Engineer: An exposed phenylalanine stands on a loop at this site, near a run of methionines and arginines. The target is a TfoX N-terminal domain-containing protein from Cellulosimicrobium, and the binder is a 69-residue minibinder.

Target sequence: MAVSQDLADRVRAVLAPRAPFEERTMFGGLAFLVDGRMAVAISGDALMVRVGTGGRTAALERGARPMTMGTRTMAGWVVVDGPRLADTRELDAWVETGLQAARTARPRPPR

Starting binder: SNKDYFKFLIMVDDFQADYSDLLAKGLSGLTLDEFFDYAVKEHDLEDLSKKDKAILKELYKQEMSPYFN

Here is the predicted structure of the unmutated complex.
């Protein structure tokens, strides 16, 4: 499933005034990295959002779904379906959540 | 499928942070392969098929090998 160009443009618009970021296109998805850590990613019209293990319960209460790989839950990530993201304030808030989680994520190791 | 492989790269991003955590605790000394086995166990991924684990390991090696030089 191709990445929604509209969603990608809207995510860029939220991130650009807030932080430098990189994009990575891989395996039919598009990831956005802040400080070398993935903040959010797009597959189709859904947004995958880093929330950290401590942020998961609150994110589910806000209407996100658990992110899974097969039967396994990826505890620090949630999925926000496209219909919710039609609300610009929801999109802004979810992208900000992912940005903040990436900035407070455990650091990458030194080389 | 390629959709699942995208999620594998998201998982490898978390493996990088797990390795940083081990280094911060003074638990350096794992080889690239030993850390992969640790991270797979830490994330409850031992039930992945042999095929999927091999793919995850190849992606992991591509992303993580510079940290073990």
């Amino acid at each position: 499933m191709a990445v929604s160009q509209d969603l990608a443009d809207r995510v860029r618009a939220v991130l650009a005034p807030r932080a430098p970021f990189e994009e990575r296109t891989m395996f039919g998805g598009l990831a956005f990295l802040v400080d070398g850590r993935m903040a959010v990613a797009i597959s189709g019209d859904a947004l995958m959002v880093r929330v950290g293990t401590g942020g998961r319960t609150a994110a589910l209460e806000r209407g996100a779904r658990p992110m899974t790989m097969g039967t396994r839950t990826m505890a620090g990530w949630v999925v926000v379906d496209g219909p919710r993201l039609a609300d610009t304030r929801e999109l802004d808030a979810w992208v900000e959540t992912g940005l903040q989680a990436a900035r407070t994520a455990r650091p990458r190791p030194p080389r | 499928s390629n959709k699942d492989y995208f999620k594998f790269l998201i998982m490898v991003d978390d493996f990088q942070a797990d390795y940083s955590d081990l280094l911060a605790k003074g638990l350096s000394g794992l080889t690239l392969d030993e850390f992969f086995d640790y991270a797979v166990k830490e994330h409850d991924l031992e039930d992945l098929s042999k095929k999927d684990k091999a793919i995850l390991k190849e992606l992991y090696k591509q992303e993580m090998s510079p940290y073990f030089n």

How do they meet?

Analyst: Every structure and binding outcome here is computed, and none is measured. Binder helix 1 lays its nonpolar residues against target Phe27, Trp77 and several methionines, while its aspartates pair with target Arg37, Arg50 and Arg106. A binder loop reaches target Arg72, and helix 3 meets target Arg24, Phe27 and the C-terminal tail.

Engineer: Is predicted binding preserved, improved or reduced following D13N/L59V?

Analyst: Improved, so this candidate becomes the running best. In binder helix 1, Asp13 forms salt bridges with target Arg37 and Arg50. Neutral Asn13 instead hydrogen bonds to target Arg24, still resting against Met38. In helix 3, the shorter Val59 loses the leucine's steady contact with target Phe27. The pose shifts too, and neither substitution can be credited alone.

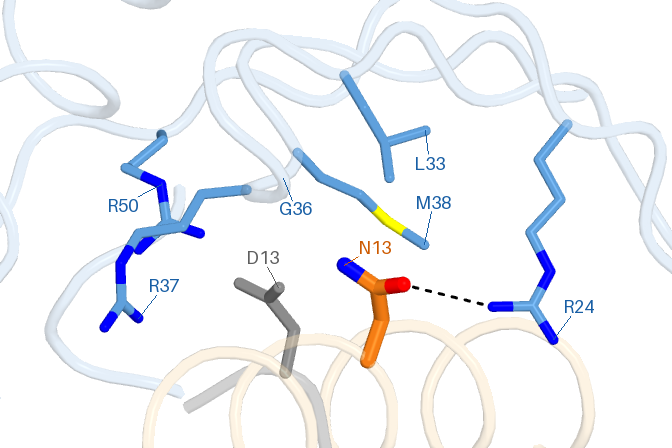
D13N, with the old side chain gray, the new one orange and target residues, including Arg24, Arg37, Met38 and Arg50, blue. Only one of the repeated predictions is pictured each time, with dashes for its possible hydrogen bonds; the text goes by what most predictions agree on, which may be fewer bonds.

Engineer: Is modelled binding lower or higher after A17G?

Analyst: Lower, so alanine stays. Binder Ala17 in helix 1 rests its methyl group on target Arg37, whereas glycine only grazes target Arg106 and Pro107. The pose moves, and binder Asp18 and Asp21 lose their salt bridges to target Arg37, with Asp18 turning to target Arg106. In this background, the methyl may help hold that charged cluster together.

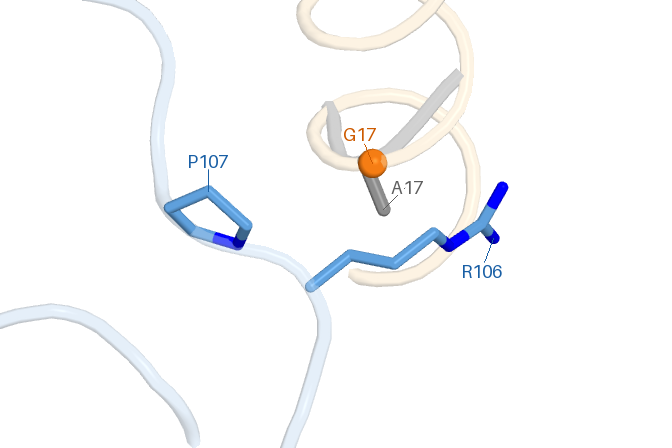
A17G near target Arg106 and Pro107, with the old binder laid onto the new pose.

Engineer: How's predicted binding affected by N2Y?

Analyst: It isn't, really, and the running best stands. At the start of binder helix 1, asparagine and tyrosine both lie against target Phe27, so the ring brings no new partner.

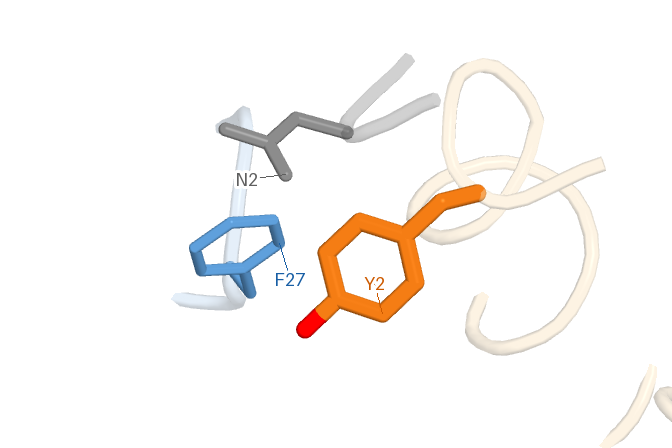
N2Y beside target Phe27, with the old binder laid onto the new pose.

Engineer: Does E42K preserve, improve or reduce computed binding?

Analyst: It reduces it sharply, so glutamate stays. Glu42 in binder helix 2 lies against target Arg108, forming a salt bridge and a hydrogen bond to its backbone. Lysine has no stable target contact, and binder Asp21 also loses its bridge to target Arg37. A positive charge probably sits poorly beside the arginine-rich tail.

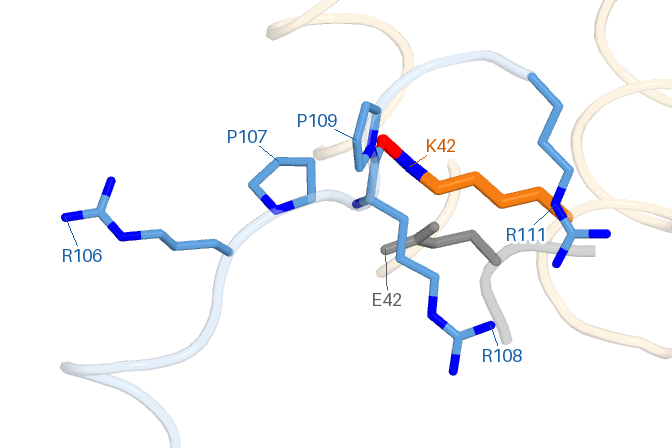
E42K with target Arg106, Pro107, Arg108, Pro109 and Arg111.

Engineer: Is expected binding lower or higher after D18R?

Analyst: Far lower, and the candidate is dropped. Binder Asp18 in helix 1 pairs with target Arg37 and touches Pro107. With arginine there, the binder has no reliable placement, so its contacts can't be read. Repulsion from the target's nearby arginines is a plausible cause.

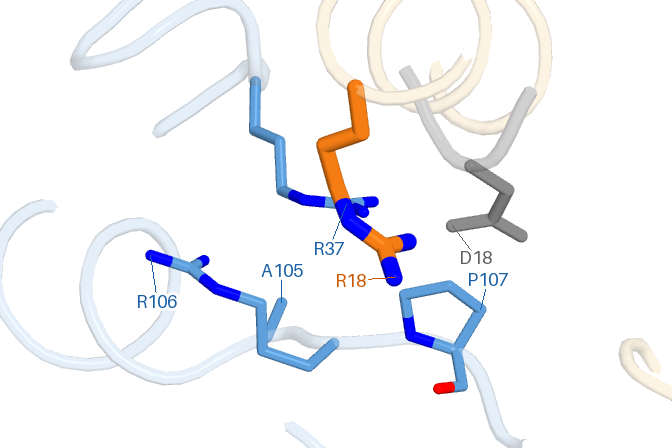
D18R near target Arg37, Arg106 and Pro107, with the variant laid onto the earlier design's pose.

Engineer: How's modelled binding affected by F8A?

Analyst: Positively, and F8A joins the running best. Binder Phe8 in helix 1 leans on target Met69, which alanine only brushes. The binder resettles: its Leu9 gains target Phe27, and its Phe6 trades target Met26, Gly28 and Ser43 for Leu30 and Ala31. Removing bulk may let the helix seat better as a whole.

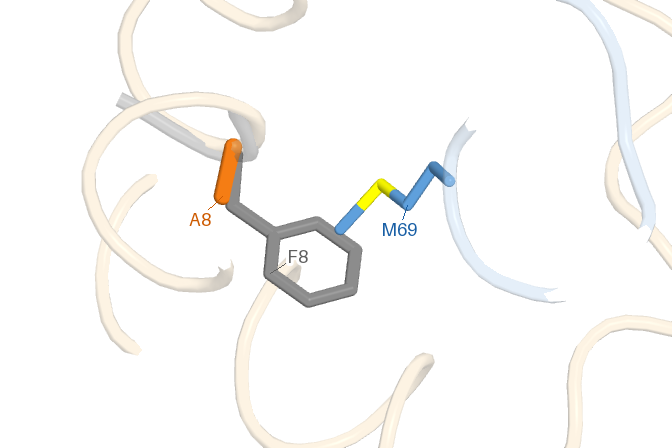
F8A beside target Met69.

Engineer: Is predicted binding preserved, improved or reduced following A8V?

Analyst: Reduced, so alanine remains. Valine restores the contact with target Met69, but the pose shifts again. Binder Phe6 leaves target Leu30 and Ala31 for Met26, and binder Leu9 loses target Met38. Both larger side chains at position 8 fare worse than alanine, which suggests that bulk here compromises the fit of neighboring residues.

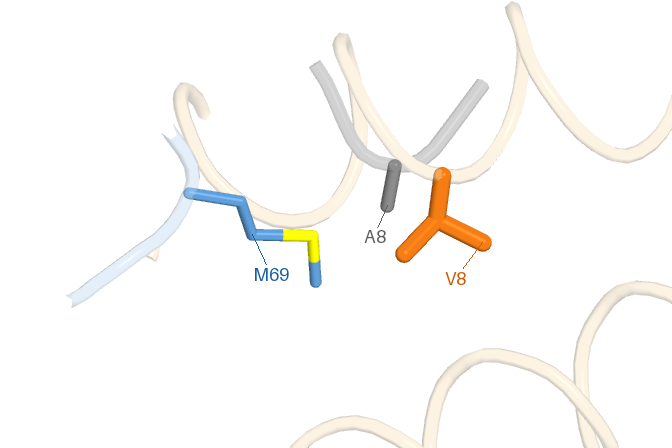
A8V beside target Met69.

Engineer: Is computed binding lower or higher after N2S?

Analyst: Neither; it's essentially the same, and binder Asn2 stays. Serine only skims target Phe27, where asparagine makes fuller contact. Together with the tyrosine result, this suggests that position 2 contributes little.

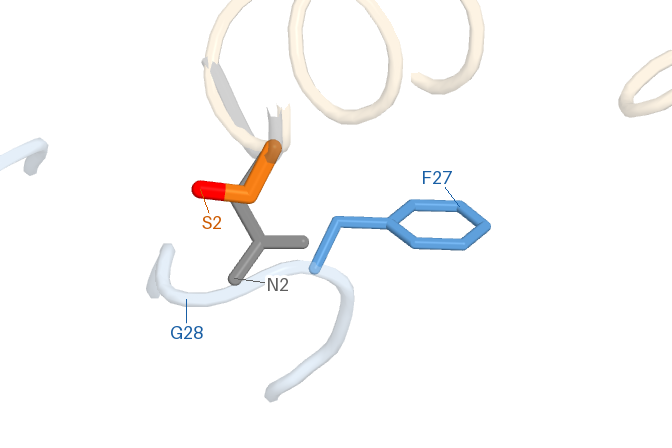
N2S near target Phe27 and Gly28.

Engineer: How's expected binding affected by L56E/E63K?

Analyst: Very negatively, so neither substitution is kept. Both lie in binder helix 3, where Leu56 has no consistent target contact and Glu63 forms a salt bridge with target Arg24. The candidate can't be placed with confidence. Lysine might repel that arginine, and a charge replacing leucine might disturb the binder's own packing, but the effects can't be separated.

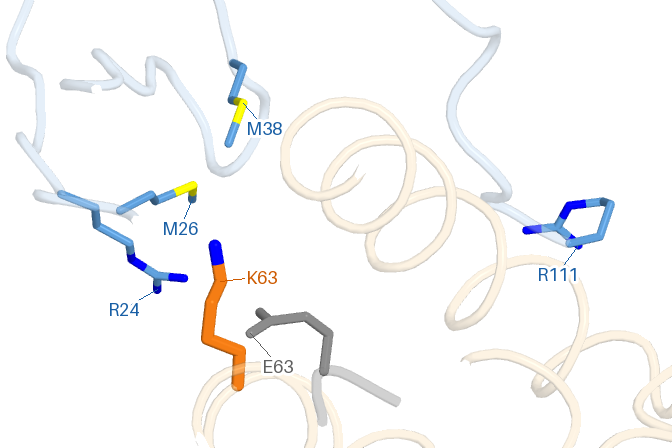
E63K with target Arg24, Met26, Met38 and Arg111.

Engineer: Is modelled binding preserved, improved or reduced following K7V?

Analyst: Preserved, leaving the running best unchanged. Binder Lys7 in helix 1 lies along target Met48 and Met67 and hydrogen bonds to the backbone of target Thr68. Valine gives up that bond and sits against target Met67 and Met74. The bond therefore seems dispensable, or is offset by new nonpolar contact.

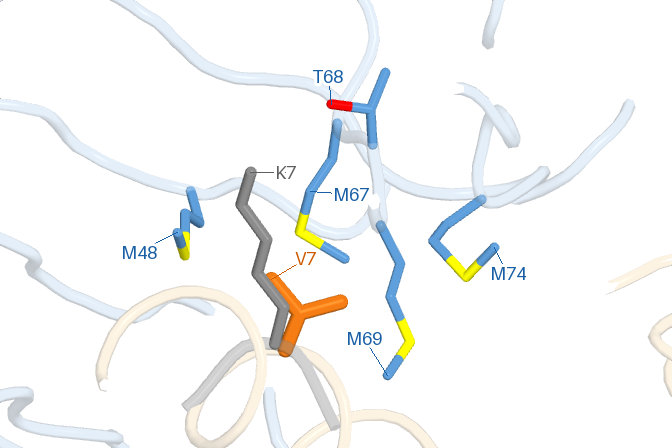
K7V among target Met48, Met67, Thr68, Met69 and Met74.

Engineer: Is predicted binding lower or higher after K7F?

Analyst: Lower, so lysine stays. The ring touches target Met48, Met67, Thr68 and Met69, without lysine's hydrogen bond. Binder Ile10 loses target Met74, and binder Asn13 loses the bond it now makes to target Arg50, but valine causes those losses too. Binder Phe6 also slips off target Ala31, so the bulky ring may be unsettling its neighbor.

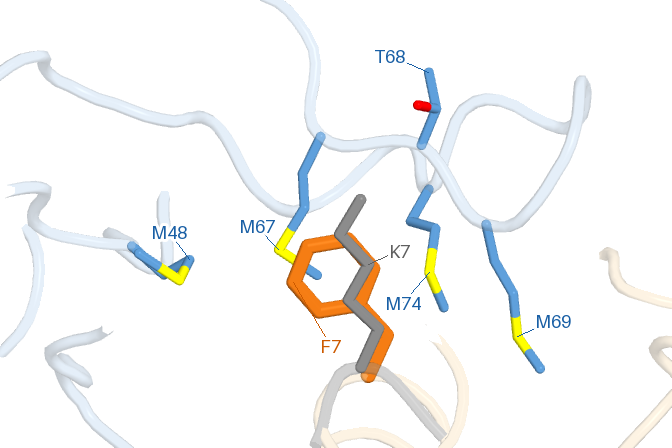
K7F among target Met48, Met67, Thr68, Met69 and Met74.

Engineer: How's computed binding affected by D4E?

Analyst: Hardly at all, and the substitution isn't kept. Binder Asp4, early in helix 1, just reaches target Met69. Glutamate carries the same charge and only brushes target Met69 and Gly70, as suits a position on the rim.

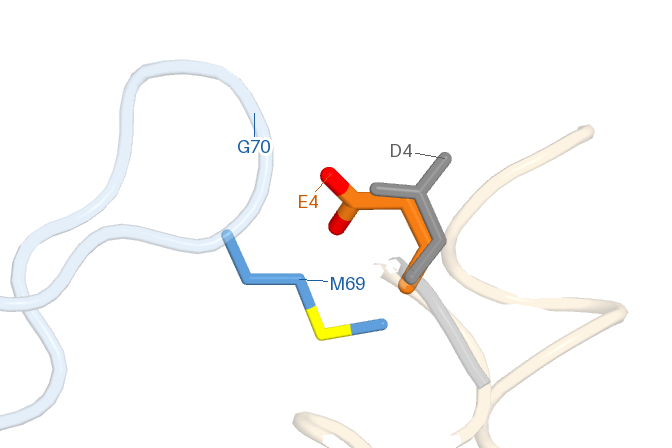
D4E near target Met69 and Gly70.

Engineer: Does D21N preserve, improve or reduce expected binding?

Analyst: It preserves it, and the running best stands. Binder Asp21 in helix 1 has a salt bridge with target Arg106 in this pose, while asparagine makes no lasting contact. Water competes well for exposed charges, which may be why this pair adds so little.

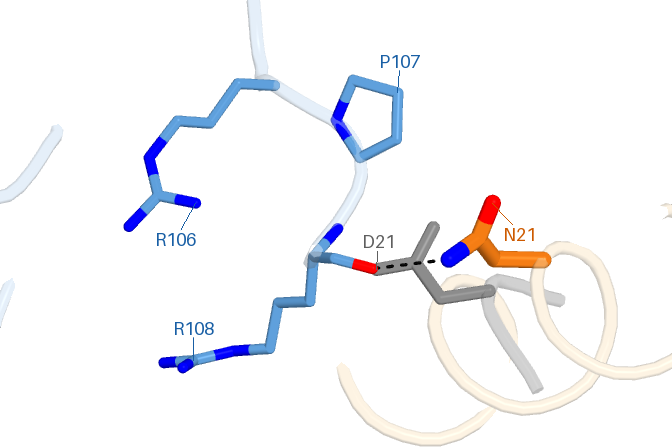
D21N near target Arg106, Pro107 and Arg108.

Engineer: Is modelled binding lower or higher after K7Y?

Analyst: Lower, so lysine stays again. Like phenylalanine, tyrosine spreads over target Met48, Met67, Thr68 and Met69 and lacks the backbone hydrogen bond. This time binder Phe6 loses target Met48. Both rings cost Phe6 a contact while valine doesn't, which points to crowding as a possible cause.

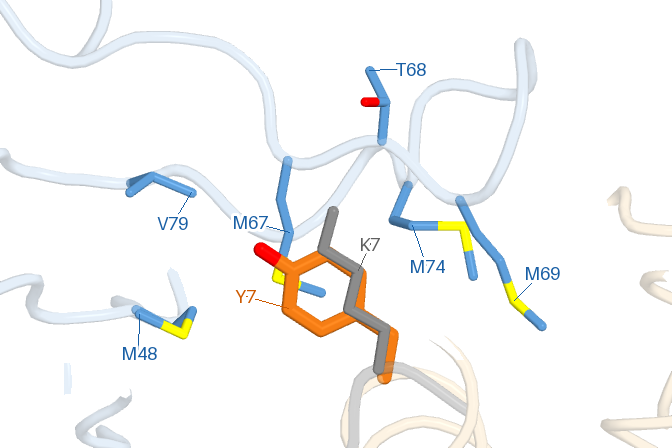
K7Y among target Met48, Met67, Thr68, Met69, Met74 and Val79.

Engineer: How's predicted binding affected by Y67V?

Analyst: It isn't, really, and tyrosine is retained. Binder Tyr67 in helix 3 lies against target Pro109, Pro110 and Arg111, and valine holds none of them. That contact with the tail's tip appears optional, though gains elsewhere, such as binder Asp21 meeting target Pro107, could compensate.

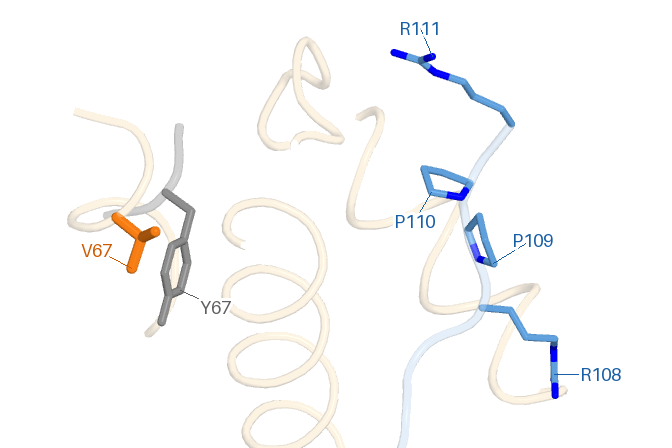
Y67V with target Arg108, Pro109, Pro110 and Arg111.

Engineer: Is computed binding preserved, improved or reduced following L9P/E63L?

Analyst: Greatly reduced, and the candidate is set aside. Binder Leu9 nestles against target Met26, Phe27 and Met38, and binder Glu63 pairs with target Arg24. With both replaced, no dependable pose emerges. Proline could distort helix 1, and leucine can't form the salt bridge, so either or both may be responsible.

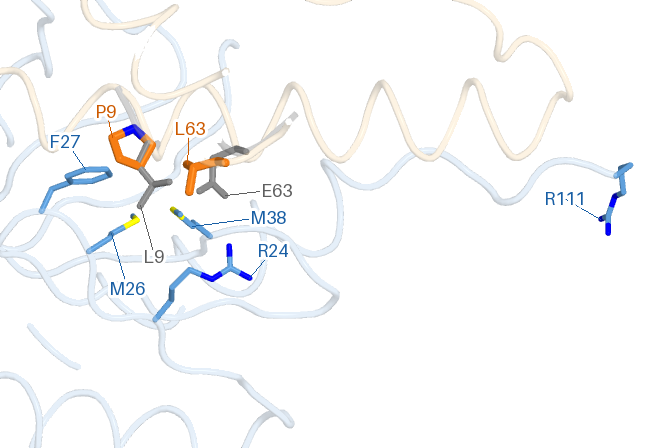
L9P/E63L with target Arg24, Met26, Phe27, Met38 and Arg111.

Engineer: Is predicted binding lower or higher after A17G on the current running best?

Analyst: Higher, so it's carried forward. Binder Ala17 now only grazes target Arg37 and Arg106, and glycine lightly touches target Arg106 and Pro107. Binder Met11 gains target Met69, and binder Asn13 gains a hydrogen bond to the backbone of target Gly36, while binder Tyr67 loses target Pro110. The same substitution fares worse without F8A. Perhaps the methyl is useful only in a pose where it rests firmly on target Arg37.

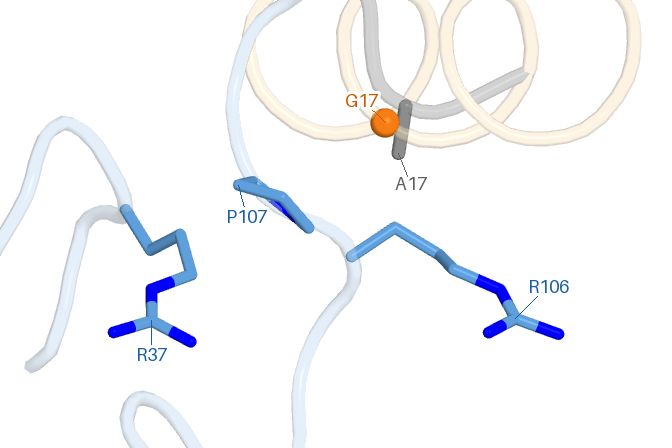
A17G near target Arg37, Arg106 and Pro107.

Engineer: Which candidate is best overall?

Analyst: The one carrying F8A/D13N/A17G/L59V. Its predicted binding is far better than the starting binder's, and its interface is modelled with confidence.

Its sequence is: SNKDYFKALIMVNDFQGDYSDLLAKGLSGLTLDEFFDYAVKEHDLEDLSKKDKAILKEVYKQEMSPYFN

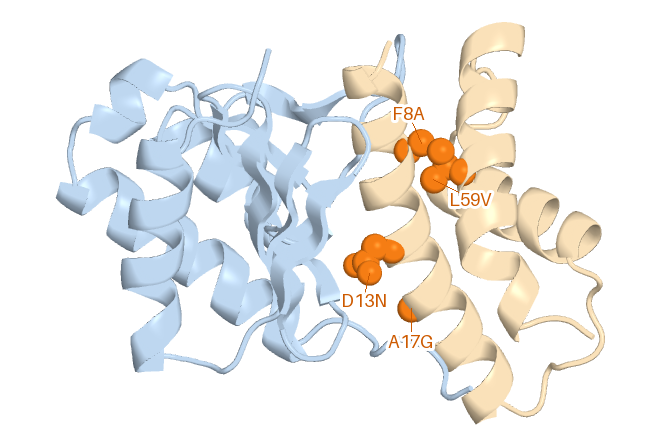
The whole final complex, with the target pale blue, the binder pale orange and the side chains that differ from the start as orange spheres.

Engineer: What does this target want from a binder?

Analyst: The predictions favor a helix with a nonpolar face over the target's methionines and Phe27. Binder Phe6 sits among target Gly29, Leu30, Ala31, Ala41 and Met48. Binder Tyr5, Leu9 and, in this pose, Val59 meet target Phe27, while binder Ile10 and Met11 together cover target Met38, Met67, Met69, Met74 and Trp77. Those roles rest on contacts, since none of these positions is substituted alone.

Polar groups border that face. Binder Asn13 hydrogen bonds to target Arg50 and the backbone of Gly36 and Met38, and binder Ser20 to the backbone of the tail. Binder Asp14, Asp44 and Glu63 pair with target Arg50, Arg72 and Arg24, respectively.

Small residues are favored at binder position 8 and, once alanine is there, at 17. Position 7 accepts lysine or valine, and positions 2, 4, 21 and 67 tolerate the changes tried. The predictions argue against aromatic rings at 7, bulk at 8 and especially positive charge at 18 or 42, near the target's arginines. Proline at 9, a charge at 56 and loss of the acid at 63 also look risky, though that evidence comes only from paired substitutions.